Q: The target is a DUF4174 domain-containing protein from Flavobacteriaceae.

Target sequence: MRQRLLLIIVFLLMNSMLQAQDLKDFRWKNRILLIMEPEGDLTKGKDQIELFSVYEQEMTERDLIIFVYDGKTMRDKTMKKLSSNVQNIPYKNFQGLILIGKDGGVKFKEGFTIDPMLIFEIIDSMPMRQSEIKNTP

Starting minibinder: NILERLERLLKLAERSSSPSFKRIVKRIFIRRVRRIRERAGDEEDREIAEEWLEAMEAADDPVEAARLYLEFFREYGPELFHFA

Backbone model:
């Protein structure tokens, strides 16, 4: 009985590691910056990530996270795979940046390469962000 | 704190083996100075931004253009850069 329970626990843990993630899992938690480079080499995407690397505090303050799409796989900013089955990728042939608000709406869509400060300005212009600032202790 | 981030970005550009990354940093900084020029409250501020913009655009080395931007920020940051 103990060996069967342990195998069930390991199986469940392995299945949870294989569970597909969806962008909607971040709804009402994070703003998402999608870096889209569907032709696959991620040269421009990596340059864009490197620009953001000096603004970690500004990203955290805005609950902003980066995902990178190469036309096949969604990855985090460290290039670790999230899932091969990410659903609801907007404009999947687009080359550039897509900003998704906490409500799941596309707020910004432009080609490479974007000054990170412009992204923060766009977020700060939104009513939800302005409400967050007023309610910060 | 803003100056610290600019210094970190300059160091990234200086250390990068990517010529494209260096050119991107130059382009971003040039666009920032162009926005400062457009938003300038008077002609003196506009002329200052124009002089620095011309120097940055003339720099053959993109990293030198980035160094000029940091000098511009250090000299005129409180007056011309509306930093949030």
């Amino acid at each position: 009985m103990r060996q069967r329970l342990l195998l069930i626990i390991v199986f469940l843990l392995m299945n949870s590691m294989l569970q597909a993630q969806d962008l909607k899992d971040f709804r009402w938690k994070n703003r998402i910056l999608l870096i889209m480079e569907p032709e696959g080499d991620l040269t421009k995407g990596k340059d864009q990530i490197e620009l953001f690397s000096v603004y970690e505090q500004e990203m955290t303050e805005r609950d902003l996270i980066i995902f990178v799409y190469d036309g096949k796989t969604m990855r985090d900013k460290t290039m670790k795979k999230l899932s091969s089955n990410v659903q609801n990728i907007p404009y999947k042939n687009f080359q550039g940046l897509i900003l998704i608000g906490k409500d799941g709406g596309v707020k910004f869509k432009e080609g490479f390469t974007i000054d990170p400060m412009l992204i923060f300005e766009i977020i700060d212009s939104m009513p939800m962000r302005q409400s967050e600032i007023k309610n910060t202790p | 704190n803003i100056l610290e981030r600019l210094e970190r970005l300059l160091k990234l550009a200086e250390r990068s083996s990517s010529p494209s990354f260096k050119r991107i940093v130059k382009r971003i900084f040039i666009r920032r100075v162009r926005r400062i020029r457009e938003r300038a409250g008077d002609e003196e501020d506009r002329e200052i931004a124009e002089e620095w913009l011309e120097a940055m655009e003339a720099a053959d080395d993109p990293v030198e253009a980035a160094r000029l931007y940091l000098e511009f920020f250090r000299e005129y940051g409180p007056e011309l850069f509306h930093f949030a």

A: All structures and binding effects here are inferred by computation, not observed.

Q: The binder's Arg5, in helix 1, rests against the target's Tyr55, hydrogen-bonds to Gln57 and forms a salt bridge with Glu58. True or false: Arg5Lys is predicted to cost some binding.

A: False; it gains predicted binding and becomes the parent. Lysine keeps the Tyr55 contact and the salt bridge but drops the hydrogen bond. Its slimmer charged tip may fit better, though the contacts alone don't explain the gain.

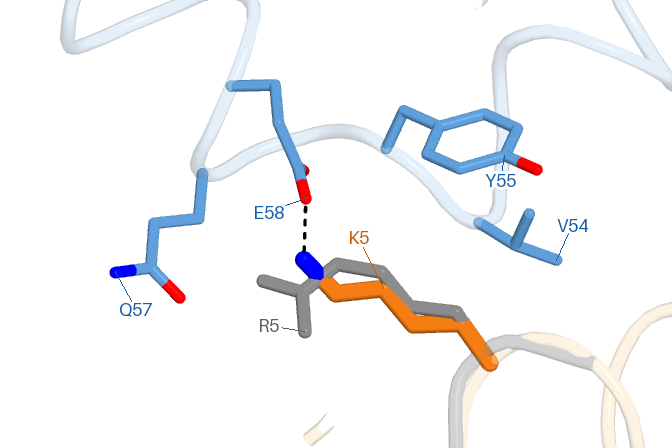
Arg5Lys near the target's Tyr55, Gln57 and Glu58, with the old side chain gray, the new one orange and target residues blue. Each close-up shows one of several predicted models, with close polar atoms joined by dashes; the discussion ignores those that don't recur across predictions.

Q: Phe21, in binder helix 2, lies against the target's Asp47, Glu50 and Leu51. With Phe21Lys and Lys5Ile together, does the mutant hold on as well as the parent?

A: No, far less well in the prediction. The binder sits differently, with Ile5 against the target's Met117 and Leu118, and Lys21 reaching Glu110 and the backbone of Lys109. Either change could be responsible.

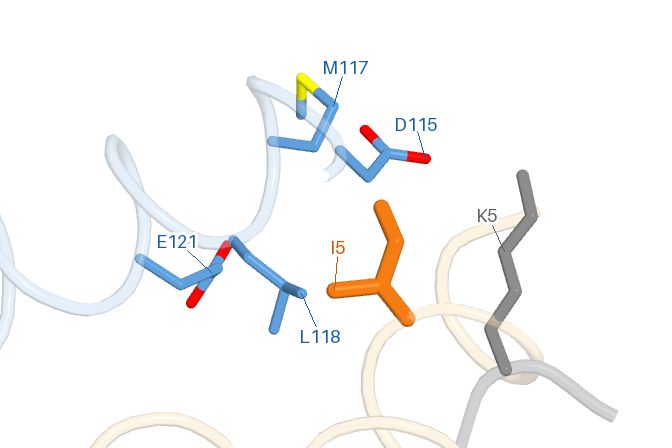
Lys5Ile with the designs superimposed, near the target's Asp115, Met117, Leu118 and Glu121.

Q: Ser18, in a binder loop, only grazes the target's Asp47. Does Ser18Lys weaken binding?

A: No, it strengthens predicted binding, and this mutant is the new parent. The longer, positive side chain forms a salt bridge with Asp47. That apparently outweighs two lost contacts, from the binder's Ser20 to Asp47 and from its Ile24 to Leu51.

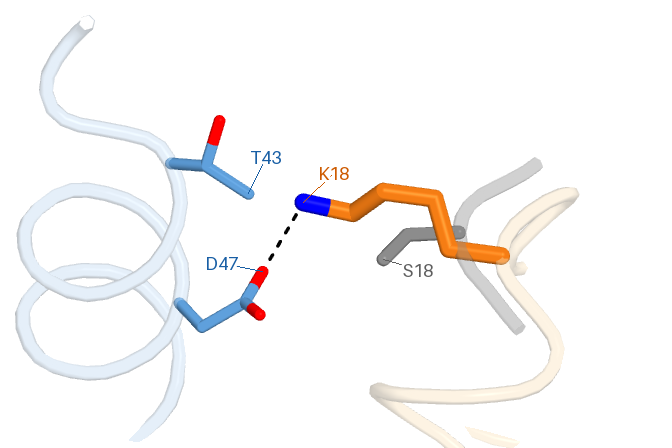
Ser18Lys beside the target's Thr43 and Asp47.

Q: Arg27, in binder helix 2, has no lasting contact with the target. Does Arg27Lys do anything to binding at all?

A: Yes, it is predicted to weaken it, so the parent stays. Lysine makes no steady contact either, and the binder's Ile24 regains the target's Leu51. The contacts don't account for the loss.

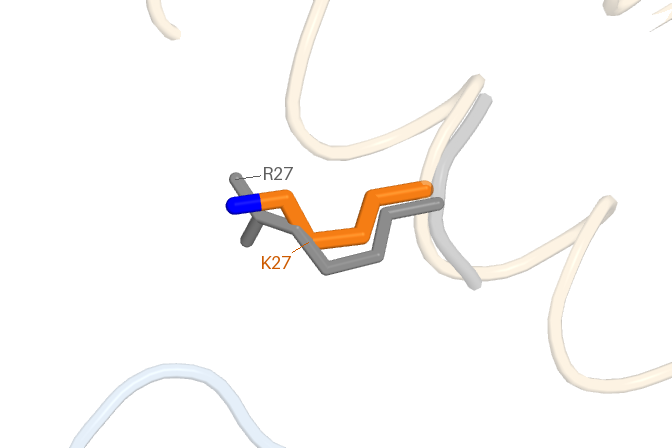
Arg27Lys, with no target residue near enough to draw.

Q: Arg8, in binder helix 1, leans on the target's Val54. Does Arg8Gln leave affinity intact?

A: Yes, predicted affinity is about the same, and the parent is kept. Glutamine also leans on Val54, suggesting that this contact needs no charge. The binder's Lys5 gains a hydrogen bond to the Val54 backbone and lies less closely against Glu58.

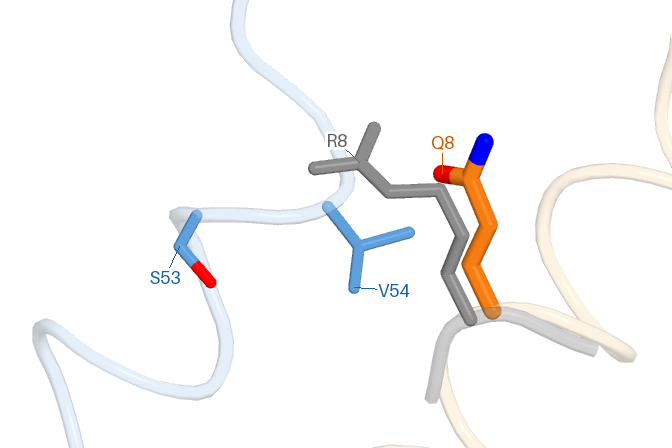
Arg8Gln beside the target's Ser53 and Val54.

Q: The binder's Val33, in helix 2, and Leu70, in helix 4, make no steady target contact. True or false: Val33Leu with Leu70Val would cost some binding.

A: False; modelled binding improves, and both changes enter the parent. Neither new residue engages the target, and Lys5 again lies less closely against Glu58. The pair might adjust the binder's own packing, but neither can be credited alone.

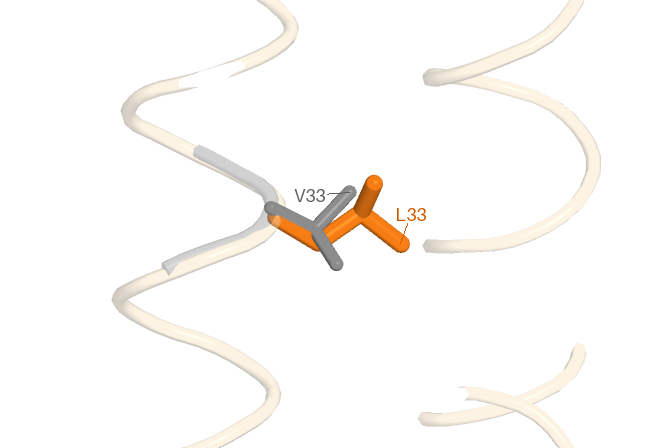
Val33Leu, with no target residue within drawing range.

Q: In binder helix 2, Ile24 touches the target's Asp47, Leu51 and Thr113, while Arg34 has no regular partner there. Does the Ile24Ala and Arg34Lys mutant hold on as well as before?

A: Yes, about as well by prediction, so the parent stands. Ala24 only brushes Leu51 and Thr113, and Lys34 stays unengaged. The binder's Leu12 leaves Val54, but its Leu9 reaches Leu51, Lys18 pairs with Glu50 and Ser20 bonds to Asp47, perhaps compensating.

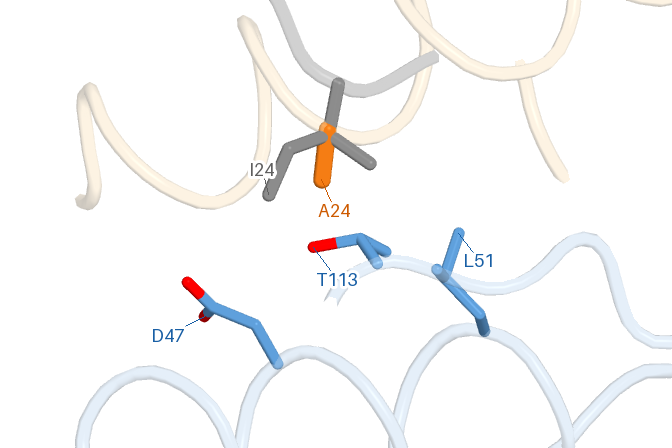
Ile24Ala near the target's Asp47, Leu51 and Thr113.

Q: Arg35, in binder helix 2, forms a salt bridge with the target's Glu121. Does Arg35Lys weaken binding?

A: No, computed binding looks unaffected, and the parent remains. The shorter lysine scarcely reaches Glu121, so the bridge seems to contribute little.

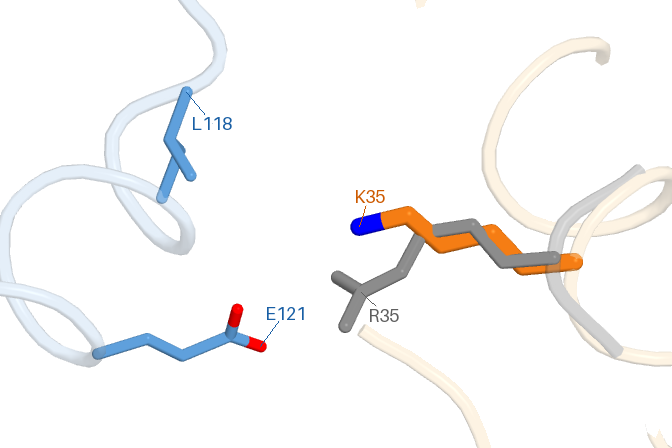
Arg35Lys near the target's Leu118 and Glu121.

Q: The parent's Lys5 now lies against the target's Val54 and Tyr55 and pairs with Glu58. Does Lys5Ile alone do anything to binding?

A: Yes, it greatly weakens predicted binding and is dropped. The binder shifts to another pose, with Ile5 against the target's Leu51 and Asp115. A branched, oily side chain may fit poorly beside Tyr55 and Glu58. This change could have been enough to spoil the earlier pairing with Phe21Lys.

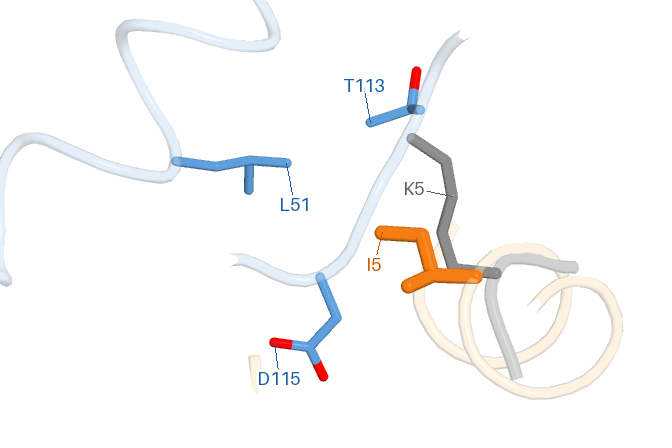
Lys5Ile with the designs overlaid, near the target's Leu51, Thr113 and Asp115.

Q: The parent's Arg8 rests on the target's Val54 and hydrogen-bonds to its backbone. Does Arg8Trp leave affinity intact?

A: No, predicted affinity drops sharply, and the parent stays. No reliable bound arrangement emerges, so new contacts are unknown. Since glutamine is tolerated, the bulky, rigid ring is a likelier cause than the lost charge.

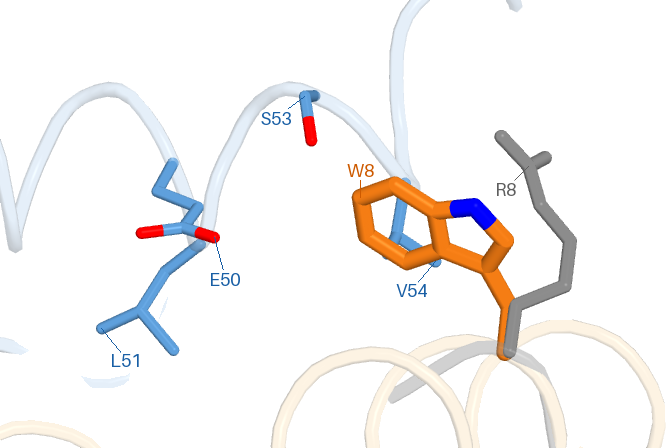
Arg8Trp with the designs superimposed, near the target's Glu50, Leu51, Ser53 and Val54.

Q: Leu12, in binder helix 1, also touches the target's Val54. True or false: Leu12Ile would cost some binding.

A: False; predicted binding is retained, though the parent isn't replaced. Isoleucine touches the target's Glu50 instead. The binder's Arg8 loses its hydrogen bond to Val54, while Lys5 settles against Glu58, perhaps an even trade.

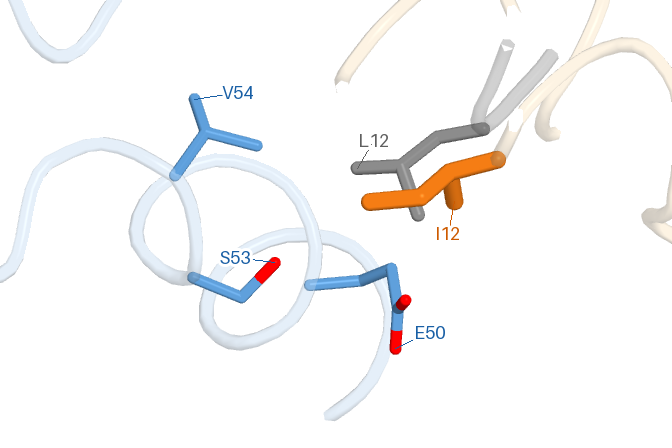
Leu12Ile near the target's Glu50, Ser53 and Val54.

Q: Arg32, in binder helix 2, pairs with the target's Asp115, hydrogen-bonds to Tyr55 and lies against Met117. Does the Arg32Leu mutant hold on as well as before?

A: No, it is predicted to hold far less well and is set aside. Leucine just grazes Asp115, probably lacking the reach and charge to replace arginine. A new contact between the binder's Leu12 and Glu50 doesn't make up for it.

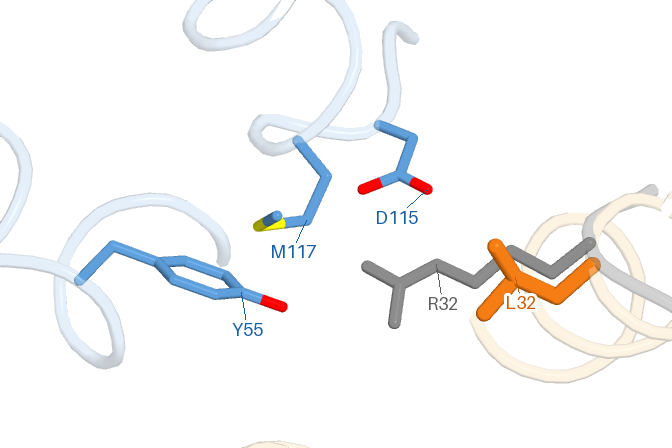
Arg32Leu near the target's Tyr55, Asp115 and Met117.

Q: Back at the binder's Arg35, partner of the target's Glu121, does Arg35Val weaken binding?

A: No, modelled binding looks unaffected, and the parent carries on. Valine has neither a charge nor a steady target contact, strengthening the inference that this bridge is dispensable.

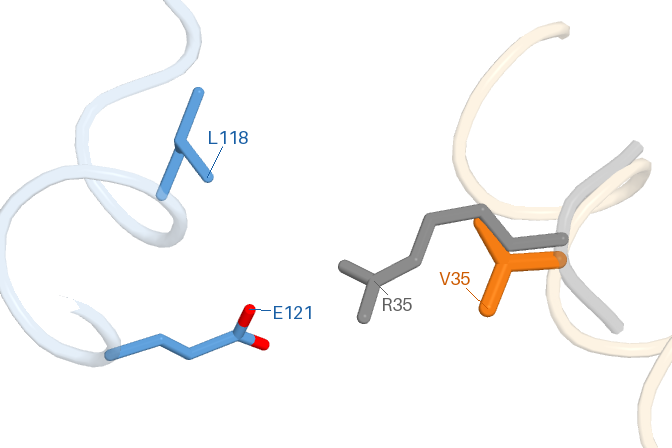
Arg35Val near the target's Leu118 and Glu121.

Q: The binder's Ile24 sits against the target's Asp47, Leu51 and Thr113. Does Ile24Leu do anything to binding?

A: Yes, it weakens predicted binding, so isoleucine stays. Leucine touches the same residues, but the binder's Ile28 loses Leu51. Its Leu9 gains Leu51, Lys18 pairs with Glu50 and Arg31 bonds to the Thr113 backbone, all without rescuing it. Leucine's different branching may disturb its neighbors in a way small alanine doesn't.

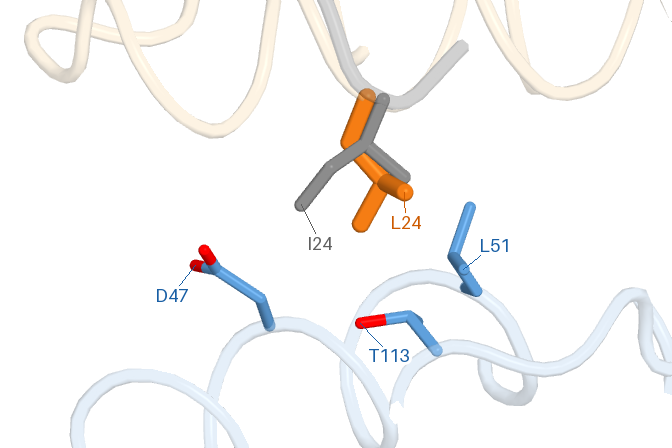
Ile24Leu against the target's Asp47, Leu51 and Thr113.

Q: Does Arg32Phe, at the binder position touching the target's Tyr55, Asp115 and Met117, leave affinity intact?

A: No, computed affinity falls steeply, and arginine is kept. The ring rests on Asp115 but cannot balance its charge. The binder's Arg31 pairs with Asp115 instead, Leu12 gains Glu50 and Ile24 loses Asp47. A nearby charge seems no substitute for one at position 32.

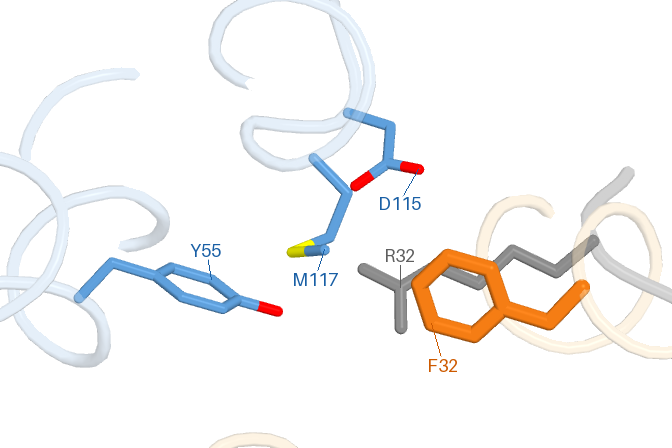
Arg32Phe near the target's Tyr55, Asp115 and Met117.

Q: True or false: Lys5Ala, trimming the binder side chain that meets the target's Val54, Tyr55 and Glu58, would cost some binding.

A: False; predicted binding is retained, and the parent is unchanged. Ala5 touches Met117 and hydrogen-bonds to Tyr55 through its backbone. The binder's Arg8 takes over Glu58 and leans on Tyr55, and Leu6 reaches Met117, while Leu9 loses Val54 and Arg32 loses its bond to Tyr55. Isoleucine's problem therefore seems to be shape more than missing charge.

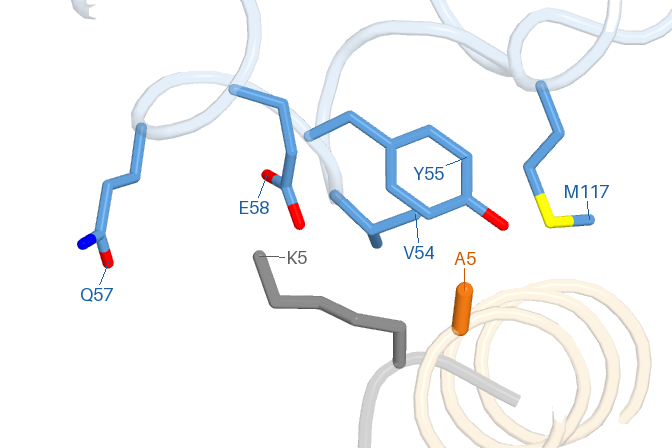
Lys5Ala near the target's Val54, Tyr55, Gln57, Glu58 and Met117.

Q: Which design comes out best overall?

A: The one carrying Arg5Lys, Ser18Lys, Val33Leu and Leu70Val. It is predicted to bind far better than the start, with a confidently modelled interface.

Final sequence: NILEKLERLLKLAERSSKPSFKRIVKRIFIRRLRRIRERAGDEEDREIAEEWLEAMEAADDPVEAARLYVEFFREYGPELFHFA

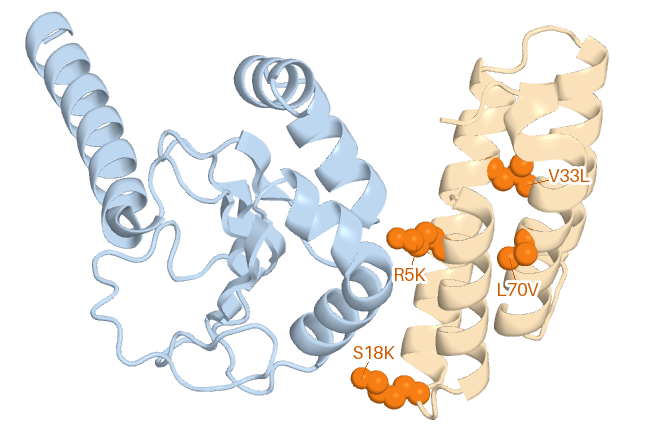
The whole final complex, target pale blue and binder pale orange, with side chains that differ from the start as orange spheres.

Q: What does this target want from a binder?

A: The predictions favor nonpolar packing flanked by positive charges. The binder's Leu9 and Leu12 cover the target's Val54, while Phe21, Ile24 and Ile28 cover Leu51, though Leu9, Phe21 and Ile28 are not tested singly. Arginine at binder position 32, facing Asp115, looks most important, and lysine at 18 helps opposite Asp47. Position 5, by Glu58, favors lysine but tolerates alanine. Position 8 accepts arginine or glutamine, 12 accepts isoleucine, and 35 needs no charge.

Away from the interface, the predictions favor Leu33 with Val70, and arginine over lysine at 27. They disfavor isoleucine at 5, tryptophan at 8, leucine at 24, and leucine or phenylalanine at 32.